# Residue swaps in a minibinder against a MoaD/ThiS family protein from Nitrospirales

The target is a MoaD/ThiS family protein from Nitrospirales; the sequence shown may be one domain of it.

Target sequence: MVTVLLFGQSLKDIVGASELQFEITEGTTLKSLIDAHPDPLEGLMTFLAKSEVLVTVNRKVAVIDSPIRDGDTIKLTHQTNPIFDGARWHNP

Starting binder design, 89 residues: SSEEAGRRVERSLTFLIGRVLRLAGSGLPATPEFRRVAAEARVYADKAREAIERFSERPSDEAEDVLYEYQDKLESIFVQLKRIAAAAQ

Backbone model:
């Protein structure tokens, strides 16, 4: 079982929770986990594709292709990026 | 490394504080609801700056976890301020 923690209202609104737990099999990656659970996790791919999510596995910076193992804690944190957020938040 | 994650959250949180305070300080809309959330924004921005300073002075897993919590809280406040402003138009 792995724990997925979400930080950032934008991510939590997509998933409907701040913490999820999943059973996994050997050879699982974060990507394959998301692919296996589209109902709660599919919407995260938009943020991940735009590099708006800091991914960590057990406090170490990771990527979606990183392997995950039983007992791992995965943190997904919405990143504020001036270039991307500037396009979204321009209000003179 | 684990310190890299903390530094990335620290940079993101620093930027988010600035965005939250600029929106909270805009004075628009001039409603009690917006003013109340803007006051909350200032309180949490101050606390987040203290958390950043503590992490910078003495990195630890515990200090890092506090950064994640303030990132989460300030983004929630930012979303609230935007929703209130949008509803007032």
């Amino acid at each position: 079982m792995v724990t997925v923690l979400l930080f950032g209202q934008s991510l939590k609104d997509i998933v409907g929770a701040s913490e999820l737990q999943f059973e996994i099999t050997e050879g699982t990656t974060l990507k394959s986990l998301i692919d296996a659970h589209p109902d709660p996790l599919e919407g995260l791919m938009t943020f991940l594709a735009k590099s708006e999510v800091l991914v960590t596995v057990n406090r170490k910076v990771a990527v979606i292709d990183s392997p995950i193992r039983d007992g791992d804690t995965i943190k997904l944190t919405h990143q504020t990026n001036p270039i991307f957020d500037g396009a979204r938040w321009h209000n003179p | 490394s684990s310190e890299e994650a903390g530094r990335r959250v620290e940079r993101s949180l620093t930027f988010l504080i600035g965005r939250v305070l600029r929106l909270a300080g805009s004075g628009l809309p001039a409603t009690p609801e917006f003013r109340r959330v803007a006051a909350e924004a200032r309180v949490y921005a101050d606390k987040a700056r203290e958390a950043i300073e503590r992490f910078s002075e003495r990195p630890s897993d515990e200090a890092e976890d506090v950064l994640y919590e303030y990132q989460d809280k300030l983004e929630s406040i930012f979303v609230q301020l935007k929703r209130i402003a949008a509803a007032a138009q």

Every structure and every outcome described here was computed, not measured, so all statements about binding are predictions.

## 1. Serine 1 to tryptophan and glutamate 75 to leucine

This variant changed Ser1, in the loop at the binder's start, to tryptophan and Glu75, in its third helix, to leucine. Together the swaps were predicted to be severely damaging, and the model found no reliable placement for the variant. Ser1 had made only slight contact with the target's Arg59, Lys60 and Val61. Glu75 had rested against target Gly8 and His78 and hydrogen-bonded to target Ser10 and His78. Leucine cannot make those hydrogen bonds, which may have contributed, though the pair was not separated.

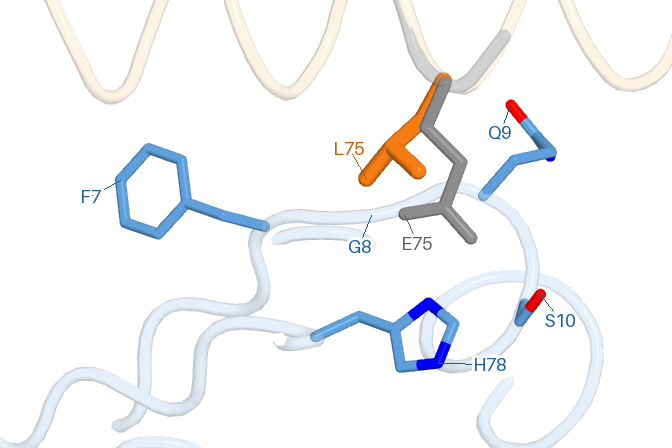
Glutamate 75 to leucine, laid onto the earlier design's pose, with the old side chain gray, the new one orange and target residues Phe7, Gly8, Gln9, Ser10 and His78 blue. In every panel, a dashed line is a polar contact in that particular model; some don't hold up in repeat predictions, and the text doesn't count them.

## 2. Phenylalanine 15 to tyrosine and phenylalanine 78 to glutamate

Here Phe15, in the first helix, became tyrosine, and Phe78, in the third, became glutamate. Predicted affinity decreased clearly relative to the best design so far, still the starting one. Phe15 had lain against the target's Thr80 and Pro82; Tyr15 kept Pro82, lost Thr80 and gained a hydrogen bond to target Asp85. Neither Phe78 nor Glu78 held a steady contact with the target. The contacts show a trade rather than an obvious loss, so they do not explain the result.

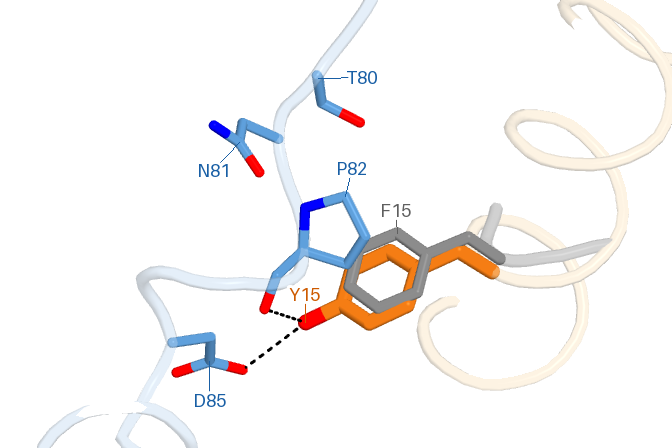
Phenylalanine 15 to tyrosine, near target residues Thr80, Asn81, Pro82 and Asp85.

## 3. Aspartate 65 to arginine and tyrosine 68 to asparagine

Both swaps fell in the third helix: Asp65 to arginine and Tyr68 to asparagine. The modelled interaction became far weaker, with no dependable pose. Asp65 had formed salt bridges with the target's Arg59 and Lys75, while Tyr68 had covered target Phe7, Lys75 and Thr77. Arginine would place positive charge near two positive target residues, a likely source of repulsion. Asparagine also lacks the aromatic ring, so either swap could have contributed.

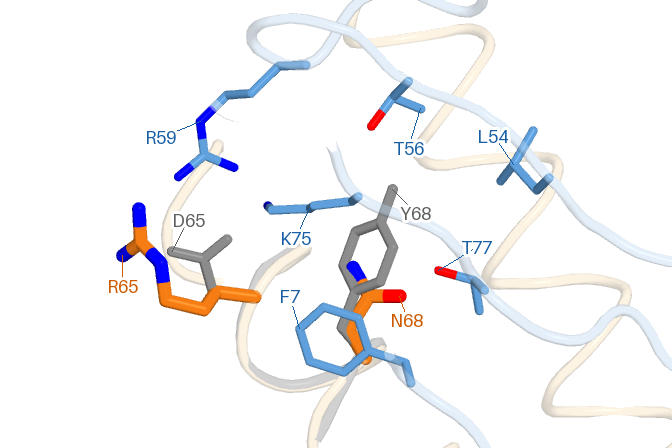
Aspartate 65 to arginine and tyrosine 68 to asparagine, laid onto the earlier design's pose near target residues Phe7, Leu54, Thr56, Arg59, Lys75 and Thr77.

## 4. Serine 2 to tyrosine and arginine 19 to isoleucine

In the first helix, Ser2 was changed to tyrosine and Arg19 to isoleucine. Predicted affinity dropped sharply, and the binding position could not be modelled with confidence. Small Ser2 had sat against the target's Arg59. Arg19 had touched target Thr80 and paired with the negative charge of target Asp85. Isoleucine is uncharged and cannot form that salt bridge, a plausible part of the loss; the effect of the bulkier Tyr2 remains unknown.

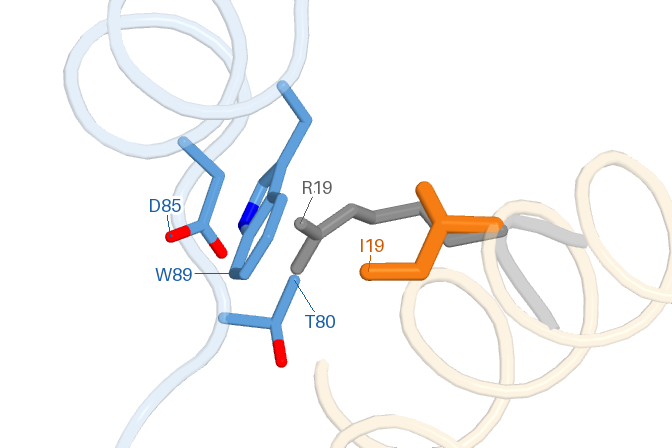
Arginine 19 to isoleucine, laid onto the earlier design's pose near target residues Thr80, Asp85 and Trp89.

## 5. Serine 12 to lysine and tyrosine 68 to phenylalanine

Ser12, in the first helix, became lysine, and Tyr68, in the third, became phenylalanine. The combination was predicted to be strongly damaging, leaving no trustworthy arrangement to inspect. Ser12 had contacted the target's Gln79 and hydrogen-bonded to the backbone of target Thr80. Tyr68 had lain over target Phe7, Lys75 and Thr77. Phenylalanine keeps the ring and loses only the hydroxyl, so the longer, charged Lys12 may have mattered, but this pair cannot settle the question.

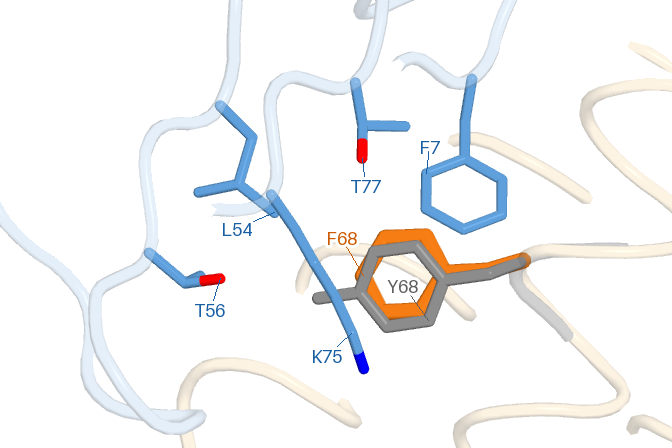
Tyrosine 68 to phenylalanine, laid onto the earlier design's pose near target residues Phe7, Leu54, Thr56, Lys75 and Thr77.

## 6. Aspartate 65 to phenylalanine and glutamate 75 to alanine

This variant replaced two acids of the third helix, Asp65 with phenylalanine and Glu75 with alanine. The modelled interaction weakened greatly, and no firm pose emerged. Asp65 had bridged to the target's Arg59 and Lys75; Glu75 had hydrogen-bonded to target Ser10 and His78 and rested against target Gly8. Neither new side chain carries a charge or forms hydrogen bonds of that kind, which probably cost the design some of its polar anchoring.

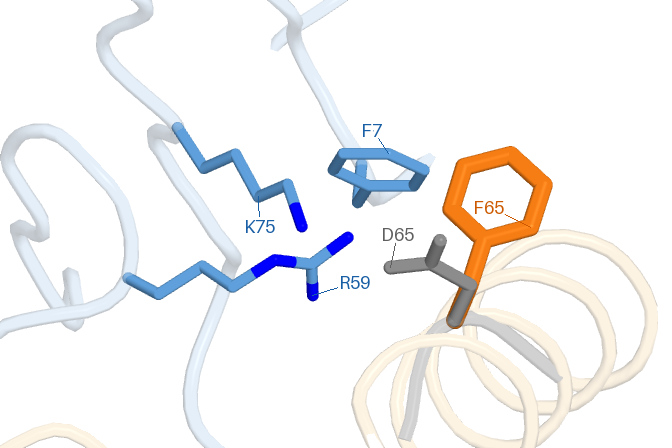
Aspartate 65 to phenylalanine, laid onto the earlier design's pose near target residues Phe7, Arg59 and Lys75.

## 7. Tyrosine 68 to leucine and valine 79 to threonine

Two more third-helix positions were altered: Tyr68 to leucine and Val79 to threonine. A large fall in predicted affinity followed, without a reliable pose. Tyr68 had contacted the target's Phe7, Lys75 and Thr77, whereas Val79 had no steady target contact. Leucine is greasy but smaller and not aromatic, so it may cover that patch less well. Any part played by Thr79 cannot be read from the contacts.

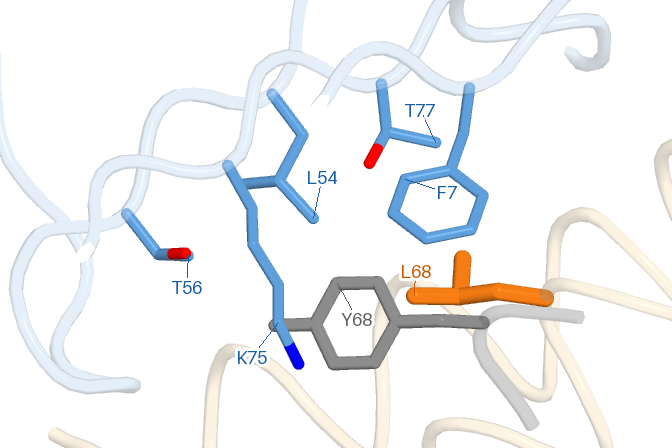
Tyrosine 68 to leucine, near target residues Phe7, Leu54, Thr56, Lys75 and Thr77.

## 8. Alanine 5 to aspartate and glutamate 75 to leucine

Ala5, in the first helix, became aspartate, while Glu75, in the third, became leucine. The variant was predicted to be much worse than the best design so far, and its placement was uncertain. Ala5 had only grazed the target's Leu54, Thr56, Arg59 and Val61. Glu75 had held hydrogen bonds to target Ser10 and His78 that leucine cannot replace. That loss is a reasonable suspect, but Asp5 may have contributed too.

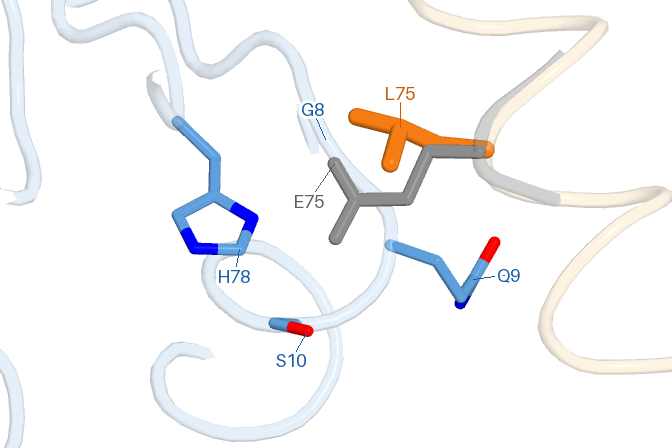
Glutamate 75 to leucine, laid onto the earlier design's pose near target residues Gly8, Gln9, Ser10 and His78.

## 9. Aspartate 72 to proline and glutamate 75 to aspartate

In the third helix, Asp72 was exchanged for proline and Glu75 for aspartate. These swaps were predicted to be highly damaging, again with no usable pose. Asp72 had touched the target's Phe7, hydrogen-bonded to the backbone of target Gly8 and formed a salt bridge with target Lys12. Proline has no charge and tends to disrupt helices, so it is the likelier culprit. Asp75 kept the acid on a shorter side chain; its own effect was not isolated.

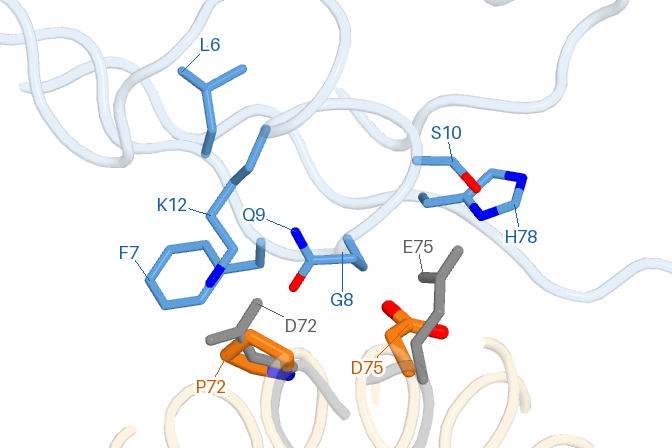
Aspartate 72 to proline and glutamate 75 to aspartate, laid onto the earlier design's pose near target residues Leu6, Phe7, Gly8, Gln9, Ser10, Lys12 and His78.

## 10. Serine 2 to glutamate and tyrosine 68 to glutamate

Glutamate was introduced twice, at Ser2 in the first helix and at Tyr68 in the third. Predicted affinity decreased steeply, and the complex could not be placed with confidence. Ser2 had sat against the target's Arg59, a residue whose charge should suit an acid, so the contacts give no clear case against Glu2. At position 68, glutamate gave up the aromatic ring that had covered target Phe7, Lys75 and Thr77, a probable cost.

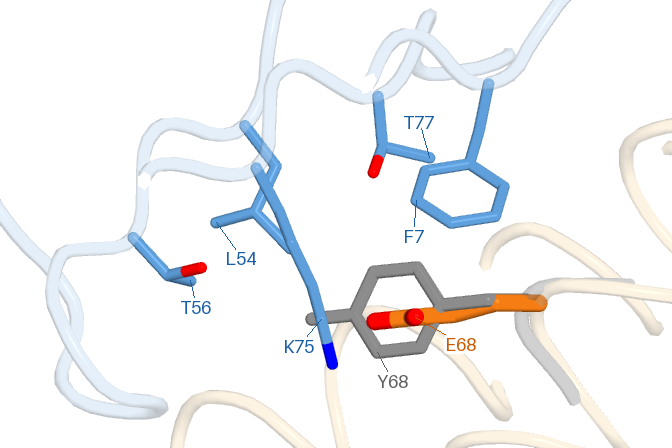
Tyrosine 68 to glutamate, laid onto the earlier design's pose near target residues Phe7, Leu54, Thr56, Lys75 and Thr77.

## 11. Arginine 19 to phenylalanine and serine 76 to leucine

Arg19, in the first helix, was swapped for phenylalanine, and Ser76, in the third, for leucine. The result was a much weaker modelled interaction and no dependable pose. Arg19 had contacted the target's Thr80 and formed a salt bridge with target Asp85, which an uncharged phenylalanine cannot do. Ser76 had only brushed target Gln9. Losing the positive charge may have hurt, though the added bulk of Leu76 was not tested separately.

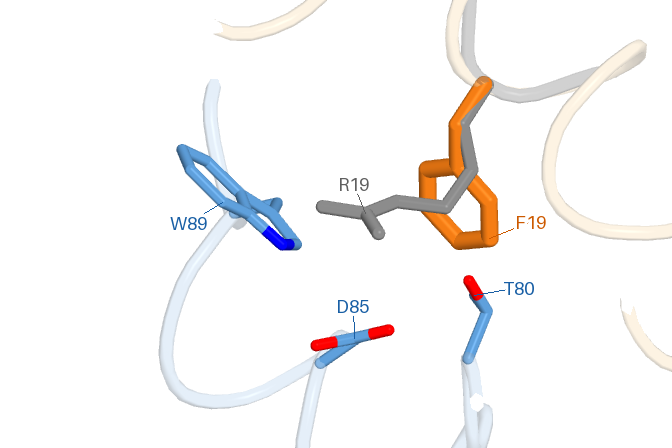
Arginine 19 to phenylalanine, laid onto the earlier design's pose near target residues Thr80, Asp85 and Trp89.

## 12. Serine 2 to glutamine and glutamate 75 to alanine

Ser2, in the first helix, became glutamine, and Glu75, in the third, became alanine. Together they were predicted to be severely damaging, with the binding pose left unresolved. Ser2 had rested against the target's Arg59. Glu75 had contacted target Gly8 and His78 and hydrogen-bonded to target Ser10 and His78. Alanine is too small and nonpolar to replace that polar contact, which may account for part of the drop.

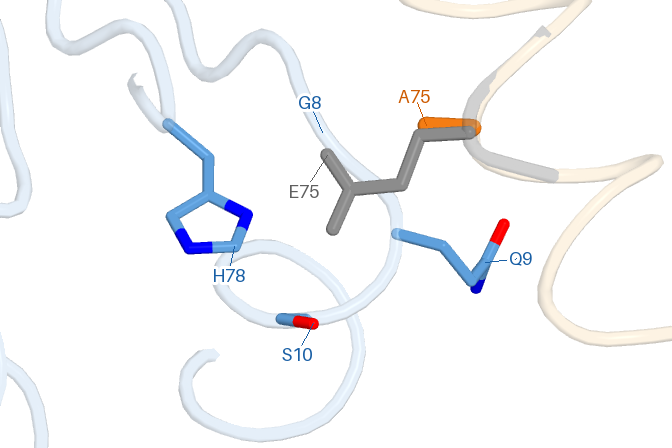
Glutamate 75 to alanine, laid onto the earlier design's pose near target residues Gly8, Gln9, Ser10 and His78.

## 13. Arginine 8 to methionine and leucine 16 to histidine

Two first-helix residues changed, Arg8 to methionine and Leu16 to histidine. The variant was predicted to bind less well, a plain loss. Arg8 had lain against the target's Leu54; Met8 kept that contact and added target Val61. Leu16 had no steady target contact, while His16 hydrogen-bonded to target Thr80. Meanwhile, the binder's Arg19 lost its packing against Thr80. The gains and the loss do not explain the poorer ranking.

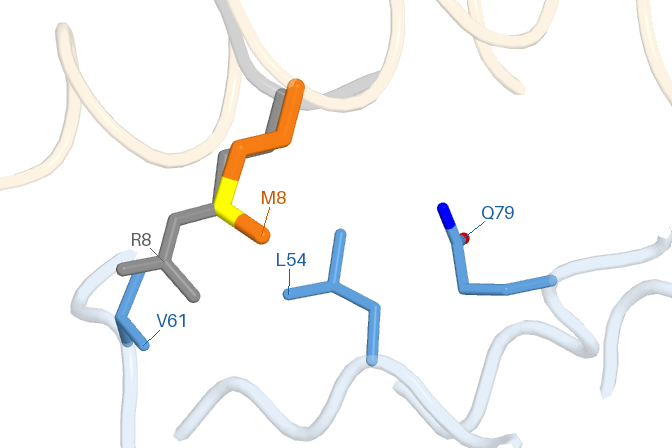
Arginine 8 to methionine, near target residues Leu54, Val61 and Gln79.

## 14. Glutamate 64 to aspartate and serine 76 to leucine

Within the third helix, Glu64 was shortened to aspartate and Ser76 enlarged to leucine. Predicted affinity fell heavily, and no placement could be trusted. Both original residues had been marginal: Glu64 made slight contact with the target's Arg59, and Ser76 with target Gln9. Such light contacts do not explain so large an effect.

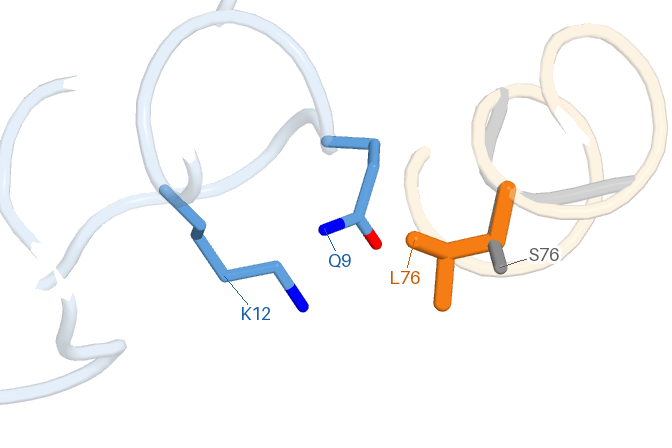
Serine 76 to leucine, laid onto the earlier design's pose near target residues Gln9 and Lys12.

## 15. Arginine 19 to phenylalanine and phenylalanine 78 to tyrosine

Arg19, in the first helix, became phenylalanine, and Phe78, in the third, became tyrosine. This pair was predicted to be strongly damaging and gave no reliable pose. Arg19 had paired with the target's Asp85 and contacted target Thr80; Phe78 had no steady target contact. The lost positive charge at position 19 is a possible cause, but Tyr78 cannot be excluded.

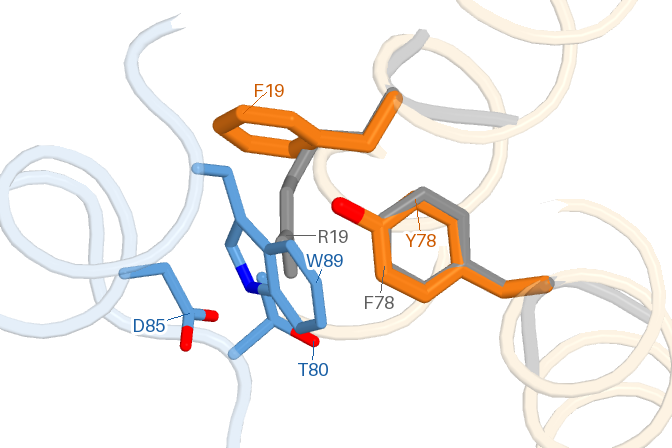
Arginine 19 to phenylalanine and phenylalanine 78 to tyrosine, laid onto the earlier design's pose near target residues Thr80, Asp85 and Trp89.

## 16. Valine 9 to leucine and phenylalanine 78 to arginine

Val9, in the first helix, became leucine, and Phe78, in the third, became arginine. The combination was predicted to be advantageous, with a clear gain, and became the best design so far. Val9 had barely reached the target's Leu54; the larger Leu9 settled against it, a sensible match of two greasy side chains. Arg78 made slight contact with target Ser10 and His78, where Phe78 had no steady contact. Elsewhere, the binder's Glu64 gained a salt bridge with target Arg59, while Glu75 lost its packing against His78. The two swaps' shares remain unknown.

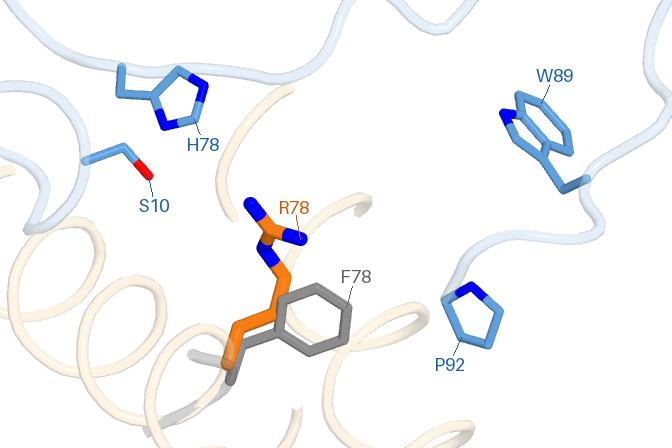
Phenylalanine 78 to arginine, near target residues Ser10, His78, Trp89 and Pro92.

## 17. Serine 12 to asparagine and tyrosine 68 to tryptophan

Built on variant 16, this one changed Ser12, in the first helix, to asparagine and Tyr68, in the third, to tryptophan. Predicted affinity increased clearly, and the variant replaced its parent as the best design so far. Asn12 kept Ser12's contact with the target's Gln79 and added a hydrogen bond to the backbone of target His78. Trp68 retained target Phe7, Lys75 and Thr77 and reached Thr56 as well, plausibly because its ring system is larger. The binder's Ala5 also gained contact with target Lys60, and Gln71 a hydrogen bond to target Thr77, while Phe15 lost target Pro82. Which swap mattered more was not isolated.

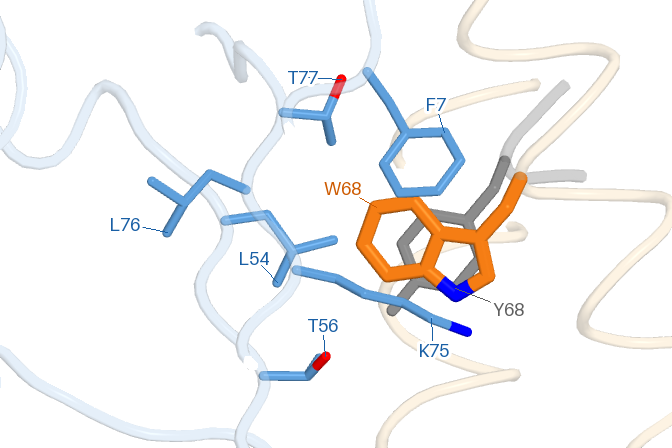
Tyrosine 68 to tryptophan, near target residues Phe7, Leu54, Thr56, Lys75, Leu76 and Thr77.

## The final design

Variant 17 was the best overall, with a confidently modelled interface and a far better predicted ranking than the starting design. It carries four swaps: leucine 9, asparagine 12, tryptophan 68 and arginine 78.

Final binder sequence: SSEEAGRRLERNLTFLIGRVLRLAGSGLPATPEFRRVAAEARVYADKAREAIERFSERPSDEAEDVLWEYQDKLESIRVQLKRIAAAAQ

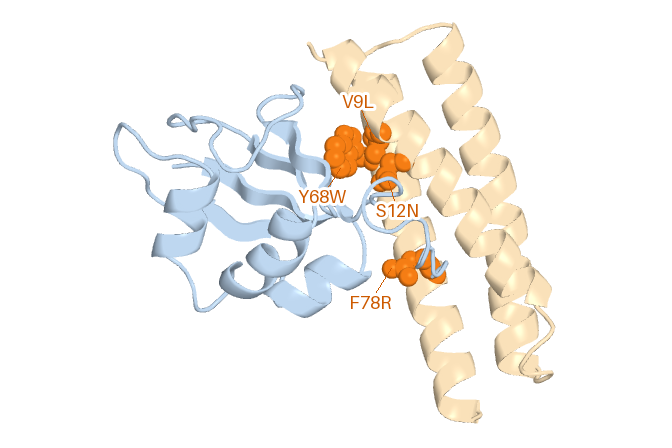
The whole final complex, with the target pale blue, the binder pale orange and the side chains that differ from the start shown as orange spheres.

## What this target wants from a binder

The predictions favor a binder whose first and third helices share the work. At position 68, they favor a broad aromatic side chain over the target's Phe7, Thr56, Lys75 and Thr77. Tryptophan was in the best design, while asparagine, leucine and glutamate appeared only in much poorer ones. Phenylalanine did too, but alongside lysine 12, so a ring alone may not be enough.

Acids suit the target's positive residues. In the final model, Asp61, Glu64 and Asp65 pair with target Arg59, Asp65 also with Lys75, and Asp72 with Lys12. Replacing Asp65 with arginine or phenylalanine, or Asp72 with proline, accompanied large predicted losses. Glu75, which contacts target Gly8 and Ser10, is also best kept: leucine, alanine and even aspartate there all came with steep drops, though always beside another swap.

On the first helix, the predictions favor a greasy residue at position 9, against target Leu54, and a small polar one at position 12, near Gln79 and His78. Arg19 seems worth keeping, since isoleucine and phenylalanine both coincided with heavy losses; in the final model it hydrogen-bonds to target Thr80 and rests against Pro92. Ser2, beside Arg59, is also safest left alone, as tyrosine, glutamate and glutamine all appeared in poor variants.

The main things to avoid are positive charge facing Arg59 and Lys75, proline within the third helix, and the loss of polar groups that already hold the target. Because every variant carried two swaps, these remain leanings about single positions, not proofs.